# Nanobody design review: the CxxC motif-containing protein from Alkalibacter

The site on this CxxC motif-containing protein from Alkalibacter poses a problem of mixed chemistry. Along a helix and the neighboring strands and loops, hydrophobic side chains lie among polar ones. A binder gains by covering the former, but must compensate the latter for the water it displaces.

Target sequence: MGEIKKYTCVVCPKGCSLLVEKTKDEIIVTGQKCPRGVVYGKTEMTDPRRVITSTVAVAGGKEPITSVKTTAGVPKAQIFDVMSTINSVHLKSPCKRGDVIIKNINGTGADLVVTRSC

Starting nanobody (VHH): EVQLVESGGGLVQAGESLRLSCAASGSISRHRPMGWYRQPPGKQREGVAAILRYDRLMYAESVKGRFAISKANAKNTVYLQMNSLRPEDTAVYYCKVIINGVQYWGQGTQVTVSS

Co-folded model of the target and the binder:
């Protein structure tokens, strides 16, 4: 008997309730209504990742903050550290949507970029 | 130039409470993120709780509802109130602050929770 977890598939609007069982050498996904649900369930069980959206401080701009995101999903176990790093960032205006603030944030392979010009 | 000193660790029984303190020396803006991490025996260091910019709080899922982070800006001190302690909370607890991308860590304080 292996580890069993439930996930809500967010690949499409159907929101399938997935049951994912991980045994020693096998991951079984059920409850999906399309093949993408199987991929989603396996990924969530073995290497969960999240794109992070947040804000950072801005000096000299129209507003004291701007929005940012990671360019790829960061490992779920590293979100705490990534959020802490993002919250230490102070940008100086001007900044443009798409500007890379931190390359390879916390060694995750993802970059932190501006999503709203400031 | 920034030094962090943790205190308040010790040996306690499961179900009991402890309060950790992290005193910072030097000039630290009250807006800098500060937080607590822990390293269980034989495991990697993991995040526990943080006070982010604008006093937003962040907790690891395993400690939500049991731990509370707070700060006293006038004392440059961050606290971690740990309630309903469990043997799996046993770890060396570290305080961290990030200033201009540079991480500053304390030396750590041992918390041991026996059954």

Every structure here is computed, and every effect on binding is a judgment drawn from how a structure prediction model rates the interface, with nothing measured. Numbering runs sequentially along each chain and follows no antibody scheme. A script chooses the mutations, all in the binder. Each variant is compared with its parent, the best design so far, and a mutation is carried forward only when its variant becomes the new parent.

## p.Ser29Gly

With p.Ser29Gly installed in CDR1, the nanobody is predicted to bind about as well as before. Glycine removes a hydroxyl and frees the backbone, but neither the starting design nor this variant can be placed reliably on the target, so there are no contacts to compare. The parent stays.

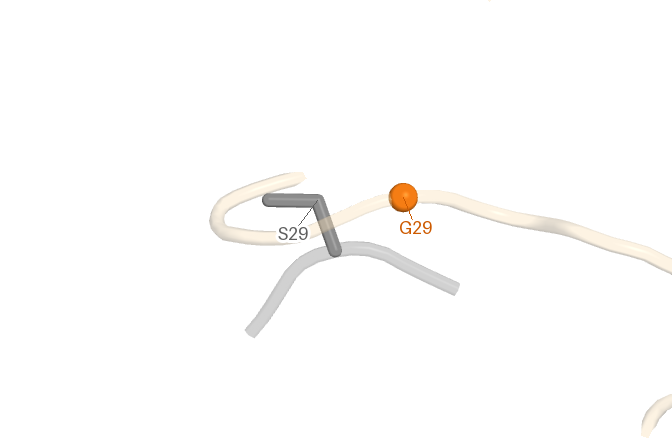
Close-up of p.Ser29Gly, with the old side chain gray and the new orange; target residues, blue in these views, are too distant to appear here. Dashes in these pictures mark polar contacts in a single prediction; the discussion ignores those that don't recur across predictions.

## p.Ala50Met

If p.Ala50Met is introduced into CDR2, the computed verdict for binding is improvement. A credible pose emerges, with Met50 resting against target Phe80. A long, flexible, nonpolar side chain plausibly reaches an aromatic ring that alanine cannot. This variant becomes the parent.

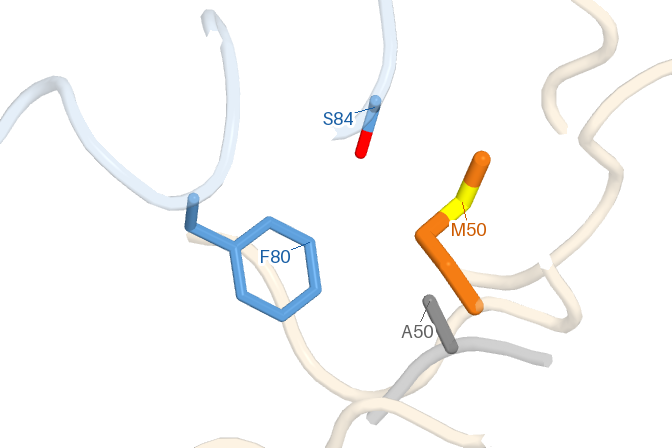
The p.Ala50Met site with target Phe80 and Ser84.

## p.Pro33Arg

The CDR1 mutation p.Pro33Arg leaves the nanobody a far weaker binder in the prediction. Pro33 lies against target Asn87 and Ser88, whereas the arginine variant has no dependable pose. A long, charged side chain probably cannot be accommodated so close to the helix.

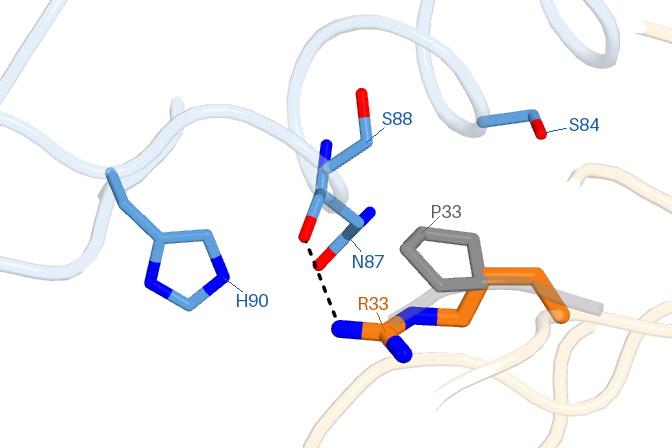
The p.Pro33Arg site with target Ser84, Asn87, Ser88 and His90.

## p.Gly101Ala

The p.Gly101Ala change in CDR3 seems to help modelled binding. Both residues hydrogen-bond to target Ser88 through their own backbone, so the contacts do not explain the gain. Alanine may steady the loop by restricting its conformations. Ala101 joins the parent.

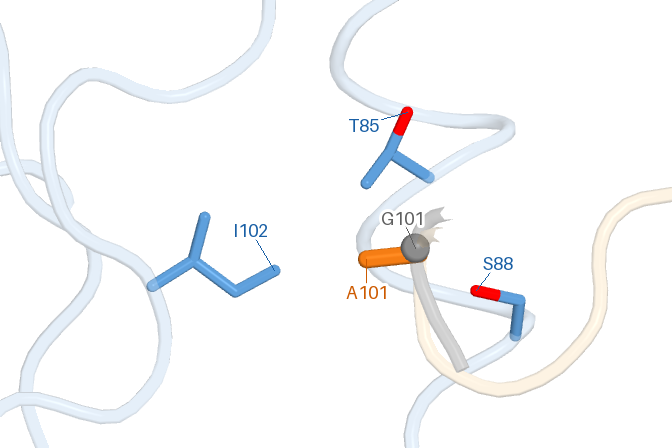
The p.Gly101Ala site with target Thr85, Ser88 and Ile102.

## p.Pro33Thr

For p.Pro33Thr, the direction of predicted binding is downward. Threonine trades proline's packing against target Asn87 and Ser88 for a hydrogen bond to Asn87. Elsewhere, binder Arg53 gains a backbone hydrogen bond to target Asn87, binder Met58 meets target Ile79, and binder Lys96 forms a salt bridge with target Asp81.

However, target Ser88 loses both its packing with binder Ile98 and its hydrogen bond with the backbone of binder Ala101. The loosened hold of CDR3 may outweigh the new contacts.

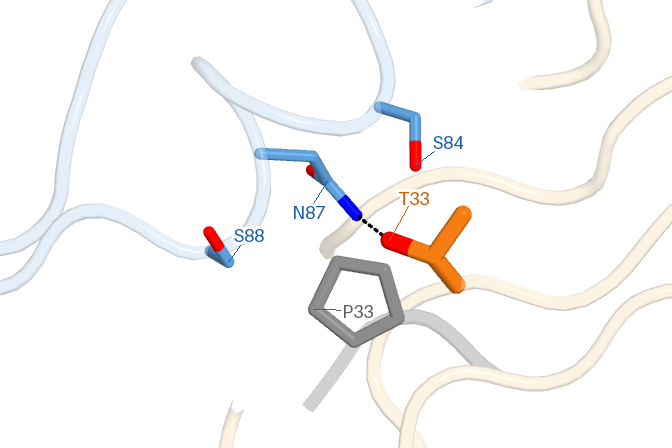
The p.Pro33Thr site with target Ser84, Asn87 and Ser88.

## p.Pro33Asn

With p.Pro33Asn installed, the design is expected to be a roughly equivalent binder. Asparagine keeps the contact with target Ser88, gives up target Asn87 and hydrogen-bonds to the backbone of target Ser84, while binder His31 settles against target His90. Gains and losses appear to balance, and Pro33 stays.

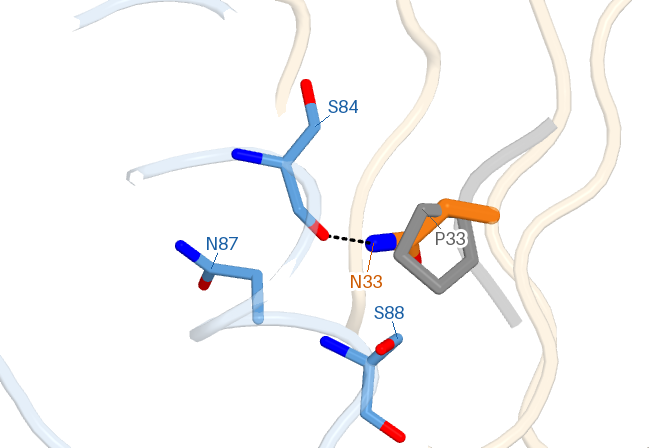
The p.Pro33Asn site with target Ser84, Asn87 and Ser88.

## p.Arg53Leu

If p.Arg53Leu is introduced into CDR2, the predicted verdict is essentially no change. Arginine hydrogen-bonds to the target backbone at Thr55, Asn87 and Val89, and lies against target Val56, Ala57 and Asn87. Leucine still touches Val56 and Asn87, and bonds to the latter through its own backbone. Nonpolar packing, with no charge to desolvate, may make up for the lost bonds. The parent keeps Arg53.

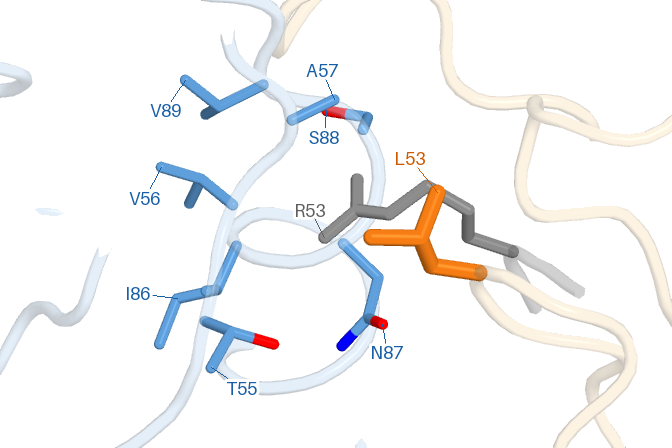
The p.Arg53Leu site with target residues including Thr55, Val56, Ala57, Asn87 and Val89.

## p.Asn100Trp

In CDR3, p.Asn100Trp leaves a much weaker predicted binder. Asn100 pairs its backbone with that of target Ser88 and also hydrogen-bonds to the backbone of target His90. With tryptophan, the binder no longer docks convincingly, suggesting that the bulky indole disrupts a close, polar fit.

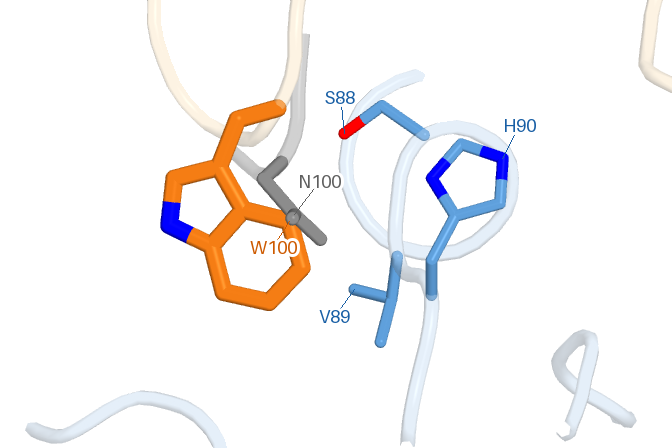
The p.Asn100Trp site with target Ser88, Val89 and His90.

## p.Tyr54Leu

The p.Tyr54Leu change in CDR2 appears to help computed binding. Tyrosine only grazes target Ile65, and leucine has no persistent partner. Binder Arg53 also loses its contact with target Ala57 and its bond to the backbone of target Asn87. These contacts do not account for the improvement. Leu54 is carried forward.

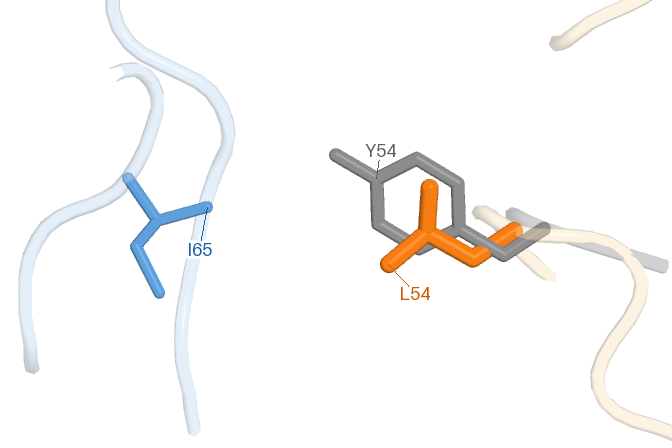
The p.Tyr54Leu site with target Ile65.

## p.Asn100Ala

With p.Asn100Ala, predicted binding moves downward. The main-chain hydrogen bond between binder Asn100 and target Ser88 gives way to a glancing contact. Alanine has the same backbone groups, so the asparagine side chain may help hold the loop where that bond can form.

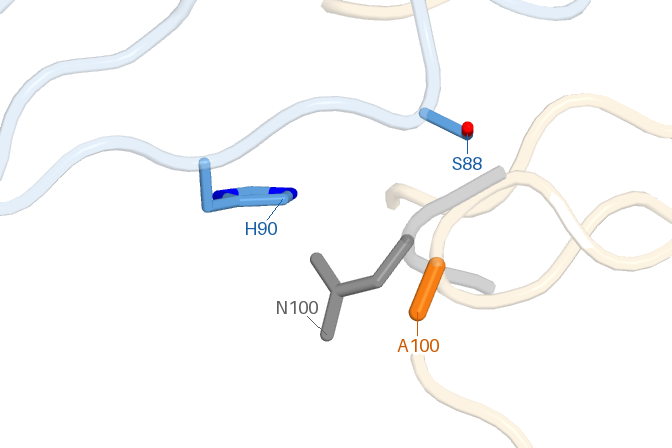
The p.Asn100Ala site with target Ser88 and His90.

## p.Arg53Asn

With p.Arg53Asn installed, the nanobody is predicted to be a far inferior binder. In this parent, arginine hydrogen-bonds to target Thr55, including its backbone, and rests against target Val56 and Asn87. The shorter asparagine reaches only Asn87, through packing and a bond from its own backbone. Binder Asn100 also loses its main-chain bond with target Ser88, so the damage seems to extend to CDR3.

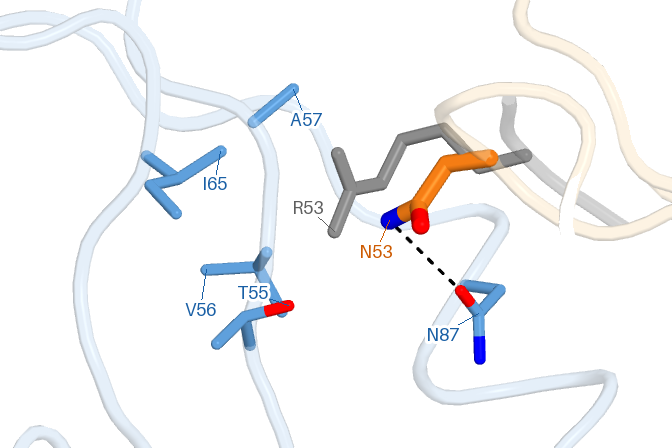
The p.Arg53Asn site with target residues including Thr55, Val56 and Asn87.

## p.Asp55Gly

If p.Asp55Gly is introduced into CDR2, the modelled verdict is impairment. Neither residue holds a lasting contact with the target, so the cause is unclear. Glycine might loosen the turn that presents binder Arg53.

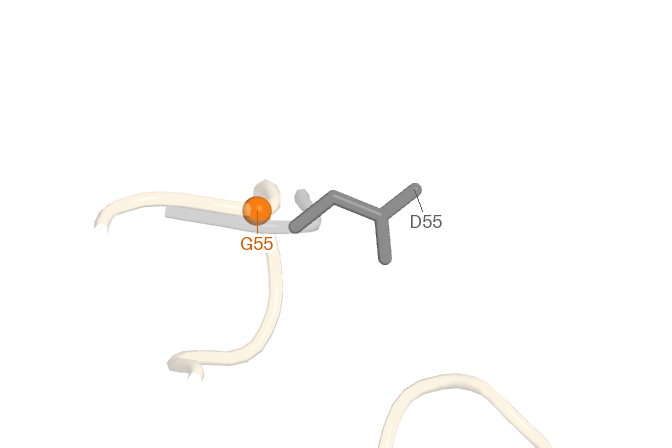
The p.Asp55Gly site, with no target residue near enough to draw.

## p.Leu52Gln

The CDR2 mutation p.Leu52Gln is expected to leave a weaker binder. Leucine sits against target Asn87, while glutamine touches and hydrogen-bonds to both Ser84 and Asn87 of the target. Binder Arg53, however, stops packing against Asn87. The new bonds may fail to repay that loss and the cost of burying an amide.

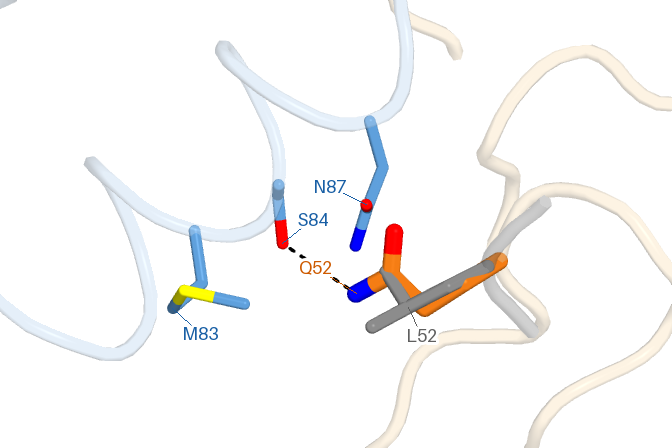
The p.Leu52Gln site with target Met83, Ser84 and Asn87.

## p.Arg53His

The p.Arg53His change seems to hurt predicted binding. Histidine preserves arginine's bonds to target Thr55 and its packing against target Val56 and Asn87, and even adds packing with Thr55 and a bond to Asn87. Yet binder Asn100 loses its main-chain bond with target Ser88, as it does under p.Arg53Asn. A shorter polar residue may satisfy its neighbors only by shifting the binder at CDR3's expense.

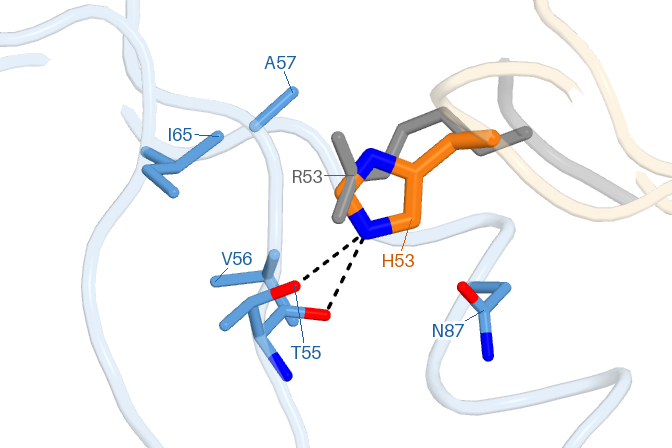
The p.Arg53His site with target residues including Thr55, Val56 and Asn87.

## p.Pro33Thr on the Leu54 parent

For p.Pro33Thr on this parent, the direction of predicted binding is upward. Threonine keeps proline's contacts with target Asn87 and Ser88, and both touches target Ser84 and hydrogen-bonds to its backbone. Binder His31 gains packing with target His90, as does binder Met50 with target Ser84.

This time CDR3 loses nothing, which may explain the reversal. The two parents differ only by p.Tyr54Leu, so threonine's computed effect depends on that background. Thr33 enters the parent.

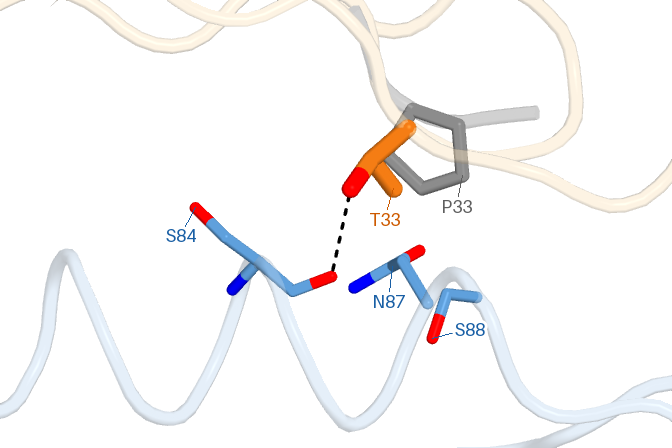
The p.Pro33Thr site with target Ser84, Asn87 and Ser88.

## p.Gln103Pro

With p.Gln103Pro installed in CDR3, the design is modelled as a comparable binder. Glutamine merely brushes target Asn106, and proline makes no stable contact, so little seems to rest on this peripheral interaction. Gln103 stays.

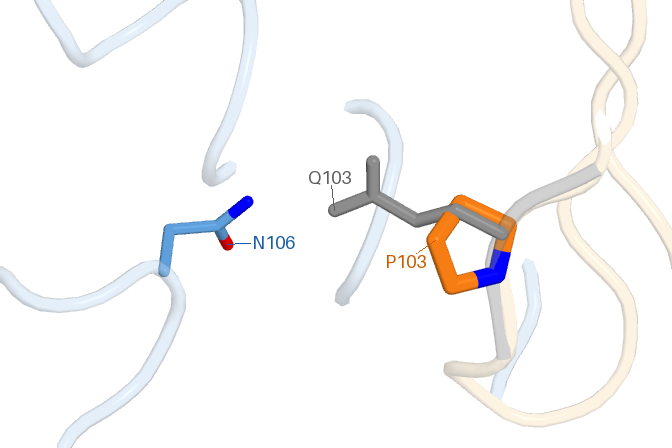
The p.Gln103Pro site with target Asn106.

## p.Leu52Lys

If p.Leu52Lys is introduced, the computed verdict is severe impairment. Leucine covers target Asn87, but the lysine variant has no trustworthy placement. Together with the glutamine result, this suggests a position that prefers a nonpolar side chain and tolerates a positive charge especially poorly.

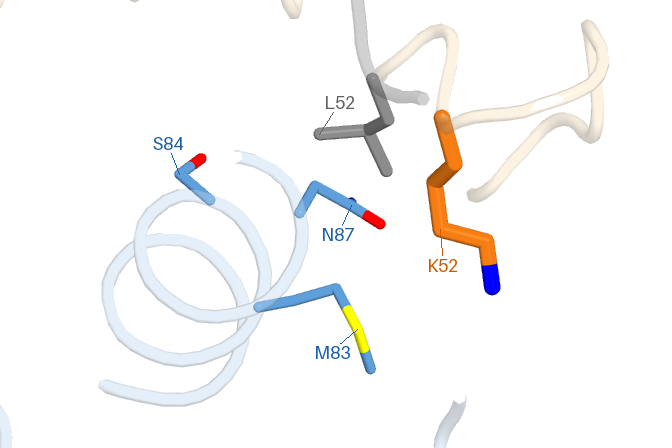
The p.Leu52Lys site with target Met83, Ser84 and Asn87.

## p.Met34Leu

In CDR1, p.Met34Leu leaves a far weaker predicted binder. Neither residue engages the target steadily, but the interface rearranges. Binder Thr33 exchanges its bond to the backbone of target Ser84 and its packing against target Asn87 for a hydrogen bond to Asn87, and binder His31 stops packing against target His90. Binder Arg53 gains a bond to the backbone of target Asn87, and binder Met58 reaches target Ile79.

Met34 probably faces the nanobody core, where a branched replacement could displace CDR1.

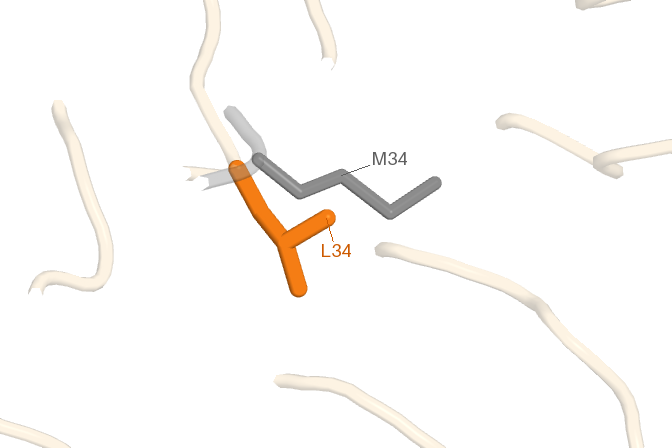
The p.Met34Leu site, with the parent laid onto the new pose and no target residue near enough to draw.

## p.Met50Tyr

The p.Met50Tyr change seems to hurt modelled binding greatly. Both side chains contact target Phe80 and Ser84, so the partners alone do not explain the drop. Flexible methionine may fit a space that alanine underfills and a rigid phenol ring crowds.

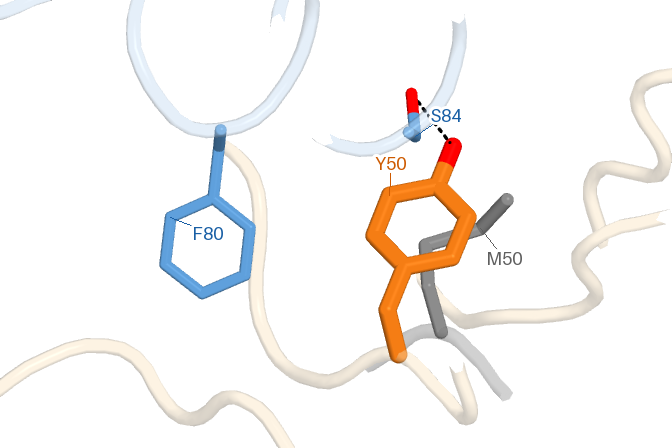
The p.Met50Tyr site with target Phe80 and Ser84.

## The design with p.Pro33Thr, p.Ala50Met, p.Tyr54Leu and p.Gly101Ala

The best design carries these four mutations. It is predicted to bind far better than the starting nanobody, and its interface is modelled with confidence.

Final sequence: EVQLVESGGGLVQAGESLRLSCAASGSISRHRTMGWYRQPPGKQREGVAMILRLDRLMYAESVKGRFAISKANAKNTVYLQMNSLRPEDTAVYYCKVIINAVQYWGQGTQVTVSS

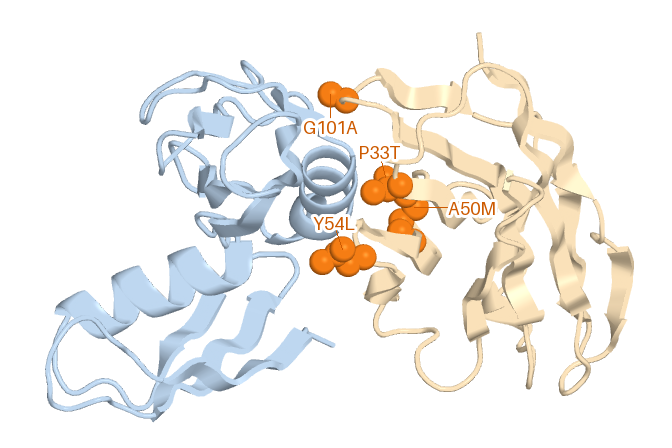
The whole final complex, with the target pale blue, the binder pale orange and the side chains that differ from the start as orange spheres.

## What this target wants from a binder

The predictions favor nonpolar cover for target Phe80, with flexible methionine at binder position 50 preferred to alanine or tyrosine. Binder Met58 and framework Tyr37 share that ring, Tyr37 also hydrogen-bonds to target Asp81, binder Ile98 lies along the helix, and binder His31 engages target His90. No variant tests these four binder residues.

Around target Ser84, Asn87 and Ser88, the models favor compact side chains and hydrogen bonds involving the backbone. On the binder, that means asparagine at 100, alanine at 101, nonpolar leucine at 52, and threonine at 33 when leucine occupies 54. Binder Arg53 extends the interface to target Thr55 and Val56. Leucine matches it on an earlier parent, while asparagine and histidine fall short.

The predictions argue against arginine at binder position 33, tryptophan or alanine at 100, and glutamine or lysine at 52. They also favor keeping binder Met34 and Asp55, although neither steadily touches the target, and avoiding new contacts that come at the expense of CDR3's hold on target Ser88.